Engineer: The target is a C-type lectin domain-containing protein from Otophysi, possibly just one domain of it: MYLFMTLFRLLLEGWKYFSSSLYYISTEKKSWSESRQDCRDRGADLLIINSIEEQEFINKEFGSTEAWIGLTDAVTEGIWKWMDGSVLTTEFWWTGEPNDYGGDEDCVITGFHNARFGSSTWADYPCHHSEFWICEKGVTEL

The starting design is a 69-residue minibinder: MLKVIIRIVKEKIGGKSYHLVRASNKDREIGSLFLPTKFKKEELIEIAEEMAEVAKEKGYDEVDIEIVQ

A model of the two together, with the target as the first chain:
């Protein structure tokens, strides 16, 4: 019961809860690096997607909004890594993505505007672009 | 005068069912919470009553709760 009341207080502050994590989407746009720093200032980091269920939740709750997630290949071109250092294994790229459009573009958004169906809604964008972003932080399971 | 509507509905993600709790004000979603389906209706009522107390603590003048089957 205490955990529910804590989660409900956070819900009223704009967070969403799913499967042991809290999620926040920004109301402004920033570069990927600035977005990551905002998440860290909130005790979180940019979103890491671990499963199809998580991607489906994100699409359902945030799917109309293009938003930065915690995936980049900026360290080693062509090797996509999450913010925890793990290498990308389960992928949700929209058809034809990643395409490196606009040069050496090394950051990933979800909710790609051309992705009209299904769960695969990622696209690669230039990291310096200003986009909305999604933060995630882990919490104790209910 | 601030009003929040707390609506609890059944919802599915990836074939798994949840009790989705949404808080909104004037059709603007404030936040959401996906609860496991292990909670029975009596427990949801108790949770909803405590959510109303928290909302009043946070400064909402009026709280409406709707539990949808």

How does it sit?

Analyst: The structures and binding effects here are all model predictions, so experiments could show something different. The binder's third strand pairs with the backbone of target Y17 through S32 and F34. Binder I13, Y18 and F34 cover a patch around target F18 and F57, while the binder's helix lies against target F4, M5, F8 and R9. Salt bridges link binder E11, R22 and E29 to target K60, E61 and K16, respectively.

Engineer: Can I order E to D at position 29 without worrying about losing binding?

Analyst: Yes, predicted binding improves, and this variant becomes the incumbent. The shorter acid on the third strand still pairs with target K16 and still sits near the like-charged target E61, so its own contacts don't explain the gain.

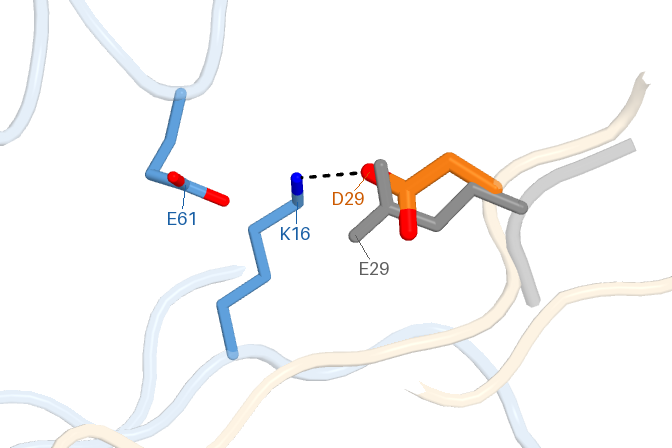
E to D at position 29 beside target K16 and E61, with the old side chain gray, the new one orange and target residues blue. Only one of the repeated predictions is pictured each time, with dashes for its possible hydrogen bonds; the text goes by what most predictions agree on, which may be fewer bonds.

Engineer: Which direction does affinity move with I to F at position 5?

Analyst: Predicted affinity stays about level, and the incumbent stands. Neither side chain makes lasting contact with the target from this first-strand position.

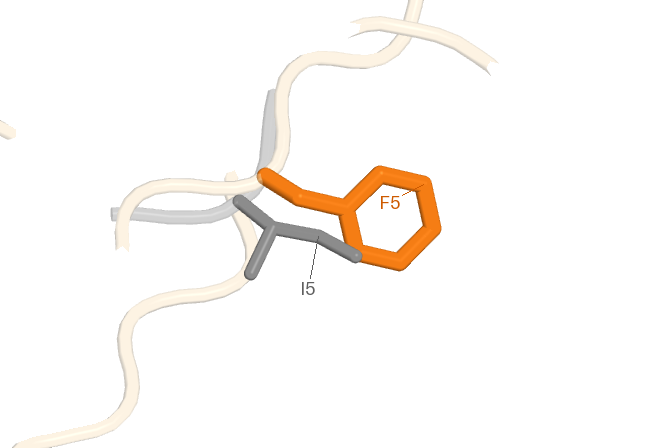
I to F at position 5, with no target residue near enough to draw.

Engineer: Is binding diminished with Y to E at position 18, S to H at 32, F to E at 39 and E to A at 50?

Analyst: Yes, predicted binding falls sharply. The binder shifts, position 18 leaves target F18, position 39 leaves target F4, and position 32 stops pairing with target Y17. No single swap can be blamed.

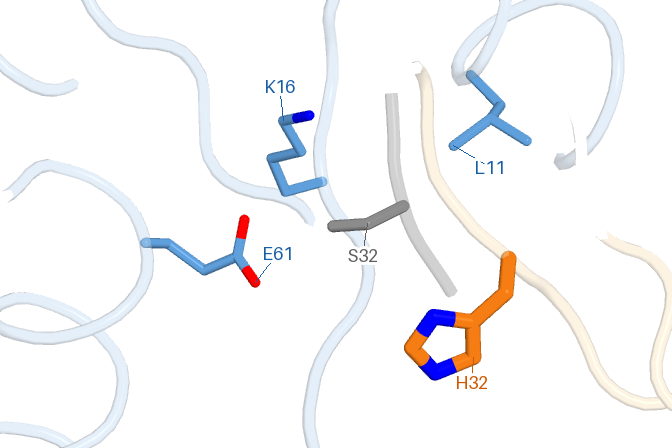
S to H at position 32, with target L11, K16 and E61.

Engineer: How does S to T at position 32 affect the thermodynamic favourability of binding?

Analyst: It goes far down in the prediction. Serine's hydrogen bonds to target Y17 and E61 vanish as the binder shifts. Threonine adds only a methyl group, which suggests very little room here.

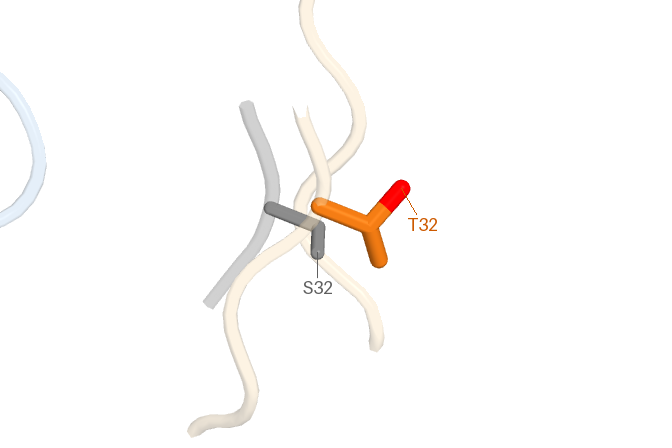
S to T at position 32, with the old binder laid onto the new pose and no target residue near enough to draw.

Engineer: Label S to F at position 32 as gain, loss or neutral.

Analyst: A large predicted loss. The backbone pairing survives and the ring rests against target K16, F57 and E61, but the hydrogen bond to E61 goes, as does binder D29's salt bridge to target K16. The added packing apparently cannot repay those polar contacts.

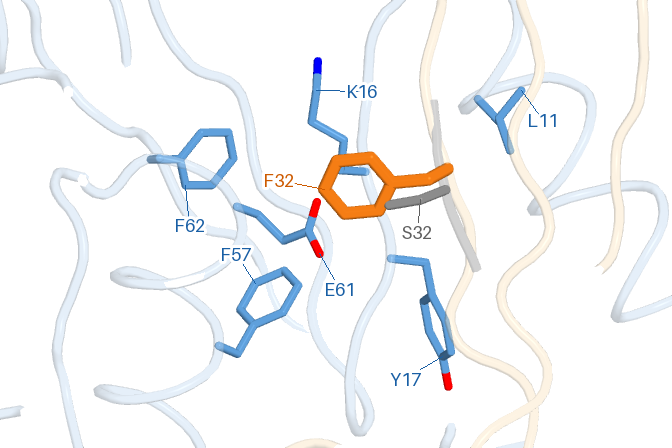
S to F at position 32, with target K16, Y17, F57 and E61 among its neighbours.

Engineer: Can I order F to V at position 34 without losing binding?

Analyst: No, binding is predicted to drop. Valine keeps the strand pairing and touches target F18 and F57, but falls short of target K60 and E61. The ring's reach seems to matter.

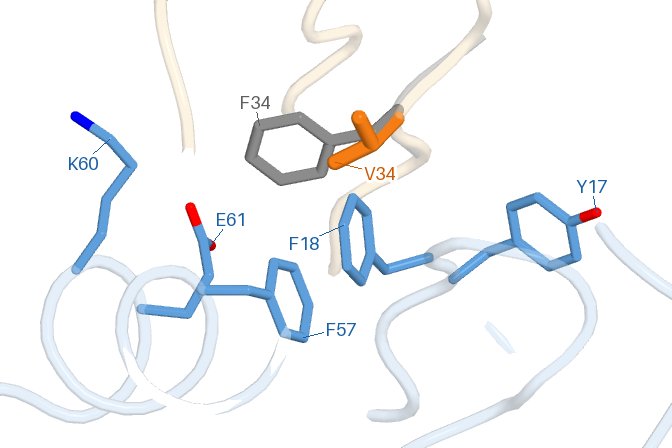
F to V at position 34, with target Y17, F18, F57, K60 and E61.

Engineer: Which way does affinity move with L to I at position 33?

Analyst: Computed affinity hardly moves, so the swap is not kept. This third-strand residue adds target L7 and F8 to its contacts with L11 and Y17, without evident benefit.

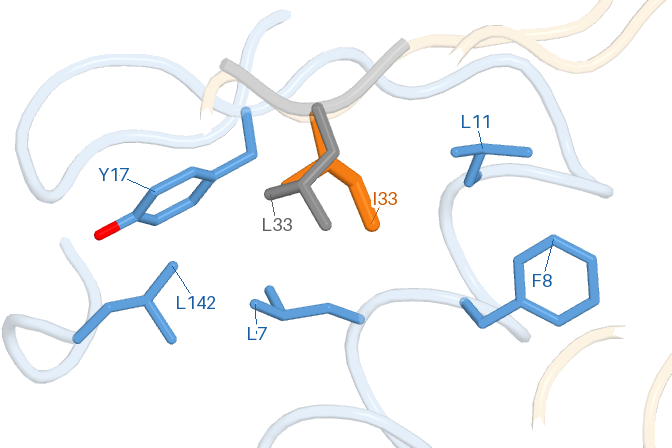
L to I at position 33, with target L7, F8, L11, Y17 and L142.

Engineer: Is binding diminished with I to V at position 13, S to M at 32, V to L at 54 and K to Q at 58?

Analyst: Yes, greatly, as modelled. Position 13 lets go of the patch around target F18 and F57, position 32 trades its hydrogen bond to target E61 for packing, and position 58 loses its salt bridge to target E13. Any of these could contribute.

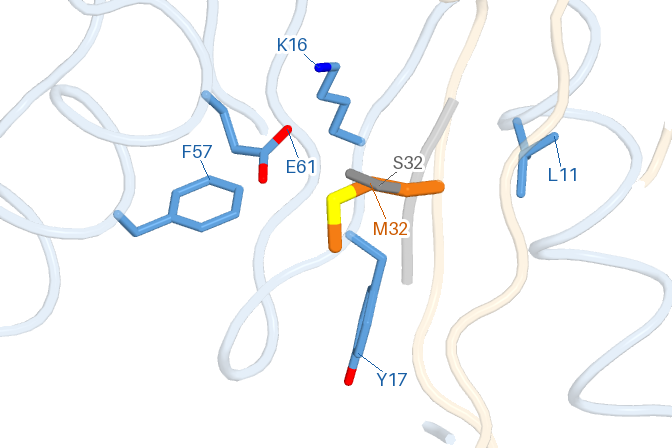
S to M at position 32, with target L11, K16, Y17, F57 and E61.

Engineer: How does E to D at position 50 affect the favourability of binding?

Analyst: It is essentially unaffected in the prediction, and the incumbent stays. Either acid on the binder's helix leans against target F8.

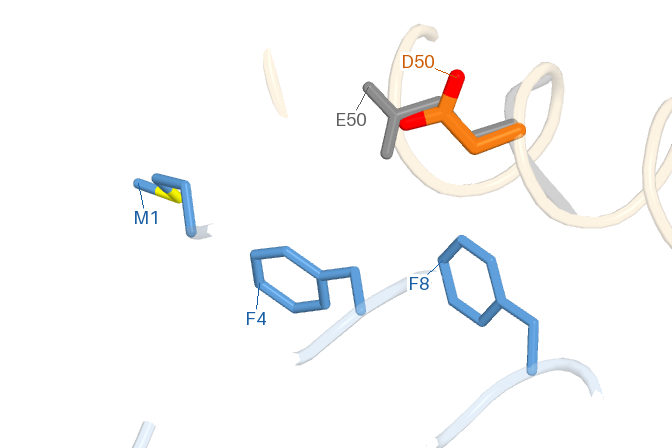
E to D at position 50, with target M1, F4 and F8.

Engineer: Is S to N at position 32 a gain, a loss or neutral?

Analyst: A large computed loss. Asparagine retains serine's hydrogen bonds to target Y17 and E61, yet binder R22 loses its salt bridge to that glutamate. Even a modestly larger polar group may disturb the surrounding charges.

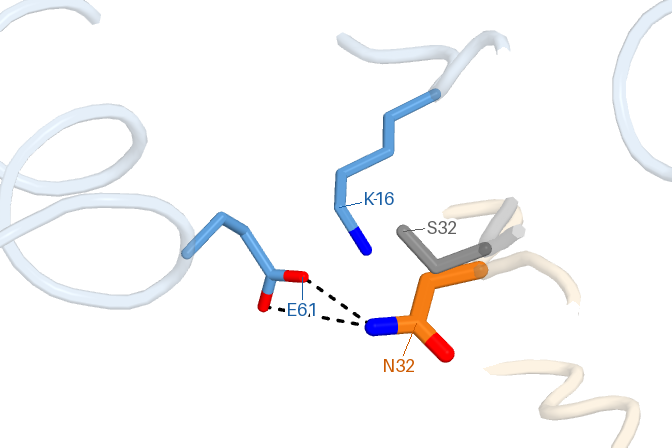
S to N at position 32, with target K16 and E61.

Engineer: Can I safely order I to L at position 30, L to K at 33, F to Y at 34 and V to D at 54?

Analyst: No, predicted binding is far weaker, and the binder cannot be placed reliably. Positions 33 and 54 face largely hydrophobic target surface in the incumbent, so charging them is a plausible cause, though not an isolated one.

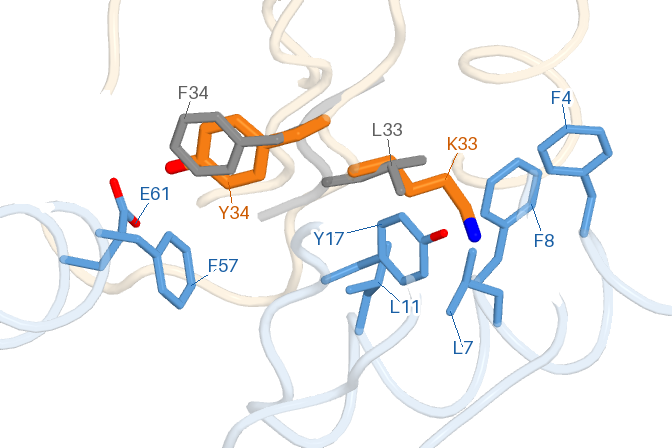
F to Y at position 34 and L to K at 33, laid onto the earlier pose, with target residues including F8, L11, Y17 and F57.

Engineer: Where does affinity go with M to I at position 51?

Analyst: Upward in the prediction, making this the incumbent. Methionine touches target F8, whereas isoleucine reaches both F8 and L11, and binder A23 and L33 gain packing there too. The branched side chain probably seats the two helices more snugly.

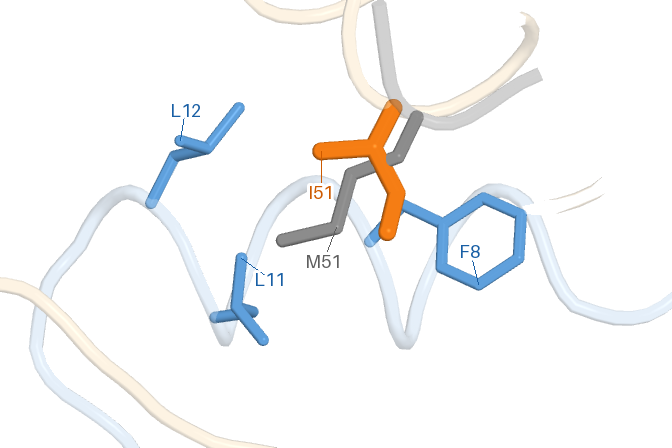
M to I at position 51, with target F8, L11 and L12.

Engineer: Is binding diminished with D to Y at position 29?

Analyst: Yes, modelled binding is much weaker. Tyrosine hydrogen-bonds to target K16 and E61, but the salt bridge to K16 disappears, along with binder R22's bridge to target E61. A bulky neutral ring seems a poor substitute among these charges.

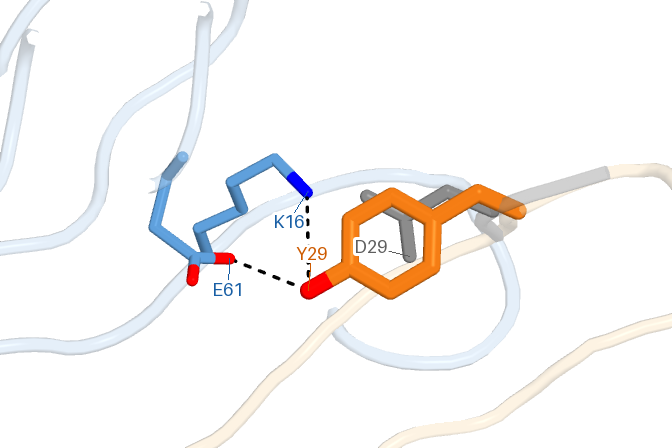
D to Y at position 29, with target K16 and E61.

Engineer: How does favourability respond to S to Q at position 32, L to I at 35, I to L at 51 and A to I at 52?

Analyst: It is predicted to fall steeply. The binder repositions, with residues 35 and 51 meeting target F4, while 32 loses its pairing with target Y17. That resembles other enlargements at 32, although the swaps cannot be separated here.

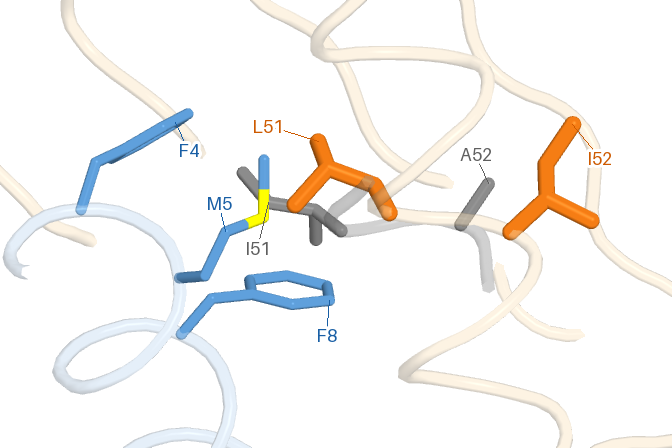
I to L at position 51 and A to I at 52, with the old binder laid onto the new pose beside target F4, M5 and F8.

Engineer: Label I to M at position 30 as gain, loss or neutral.

Analyst: A predicted loss. Both side chains touch target L12, and the binder's third strand even adds backbone hydrogen bonds to target L11 and W15. Binder E46 leaves target M1, but the contacts offer no clear explanation.

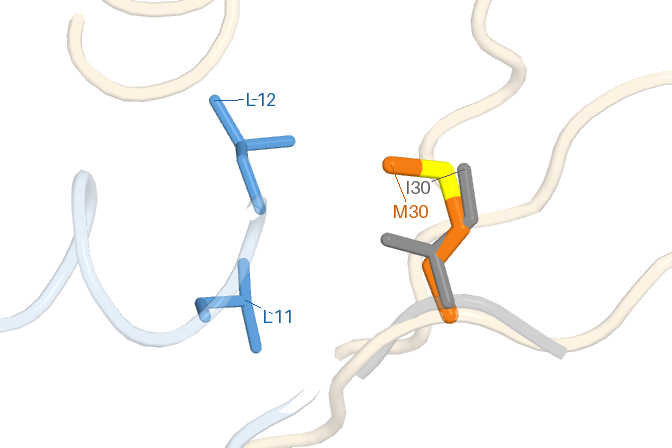
I to M at position 30, with target L11 and L12.

Engineer: Can I order S to A at position 32, F to W at 39, E to K at 46 and V to A at 63 without losing binding?

Analyst: Yes, binding is expected to improve, and all four swaps enter the incumbent. Alanine gives up the hydrogen bond to target E61 but keeps the strand pairing and nestles against target K16. In a binder loop, W39 lies against target L142 and hydrogen-bonds to its backbone, where phenylalanine had no stable contact. Position 46 lets go of target M1, and 63 stays off the interface. Binder A32 and W39 are plausible contributors, but neither is tested alone.

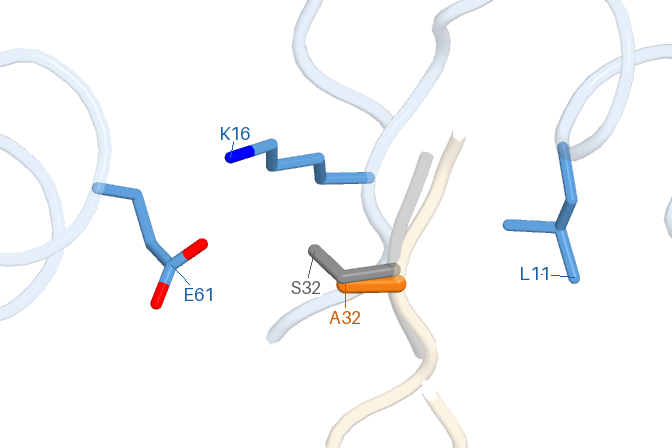
S to A at position 32, with target L11, K16 and E61.

Engineer: Which direction does affinity take with A to E at position 32?

Analyst: Downward, as computed. Glutamate adds a salt bridge to target K16 but lies near target E61, which loses its bridge to binder R22. Repulsion and crowding probably outweigh the new attraction.

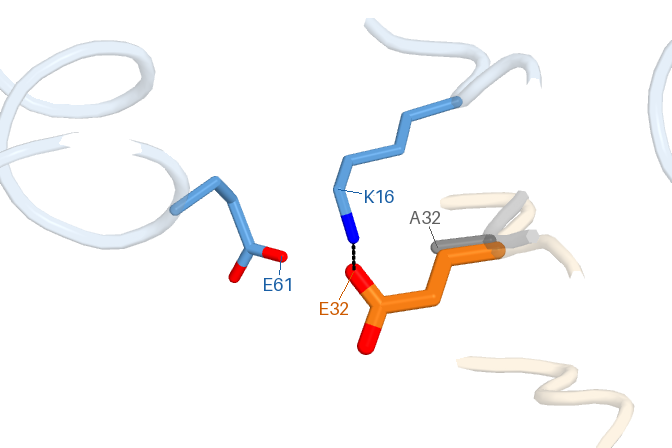
A to E at position 32, with target K16 and E61.

Engineer: Is binding diminished with K to I at position 12, Y to Q at 18, D to N at 29 and A to G at 32?

Analyst: Yes, severely, by prediction. Position 18 now only grazes target F18, and target K16 loses both the salt bridge from 29 and the packing from 32, although glycine pairs with target W15 and Y17. Position 12 just brushes target K60 either way. Each swap's share is unresolved.

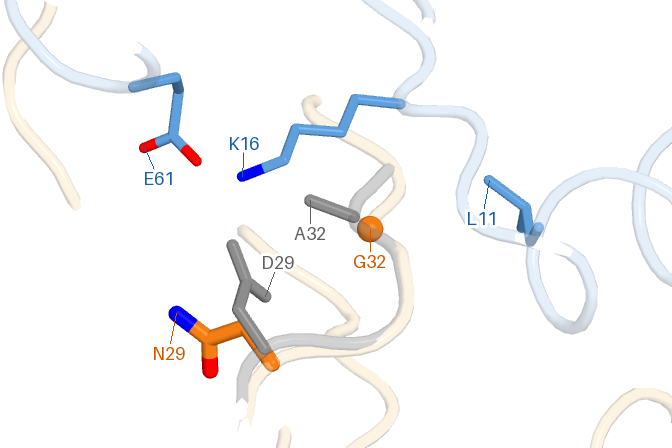
A to G at position 32 and D to N at 29, with target L11, K16 and E61.

Engineer: How does Y to M at position 18 affect favourability?

Analyst: It is about unchanged in the prediction, so the incumbent stays. Methionine still covers target F18 from the second strand, suggesting that hydrophobic contact suffices without a ring.

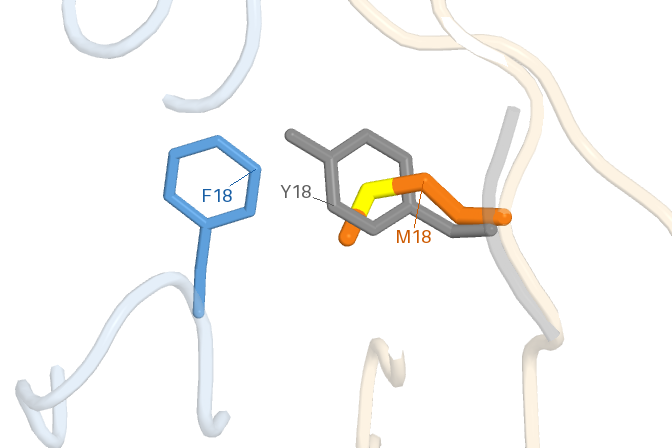
Y to M at position 18, with target F18.

Engineer: Which design is best overall?

Analyst: The one carrying E to D at position 29, S to A at 32, F to W at 39, E to K at 46, M to I at 51 and V to A at 63. It is predicted to bind far better than the start, with a confidently modelled interface.

Its sequence is: MLKVIIRIVKEKIGGKSYHLVRASNKDRDIGALFLPTKWKKEELIKIAEEIAEVAKEKGYDEADIEIVQ

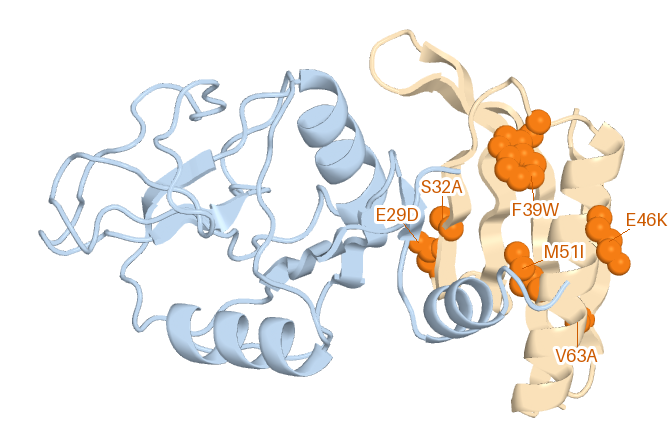
The whole final complex, with the target pale blue, the binder pale orange and side chains that differ from the start as orange spheres.

Engineer: What does this target want from a binder?

Analyst: The predictions favour a strand paired with target Y17 through binder positions 32 and 34, with serine or alanine at 32 and phenylalanine over valine at 34. Around target F18, they favour keeping binder I13, with tyrosine or methionine at 18. Beside target K16 and E61, they favour an acid at binder 29, preferably aspartate, and an intact salt bridge from binder R22.

Against target F8, L11 and L12, they favour isoleucine at binder 30 and 51, with hydrophobic side chains at 33 and 54. Tryptophan at 39 may add a hold on target L142. They disfavour anything larger than serine at 32, tyrosine at 29 and, less certainly, new charges on the hydrophobic face.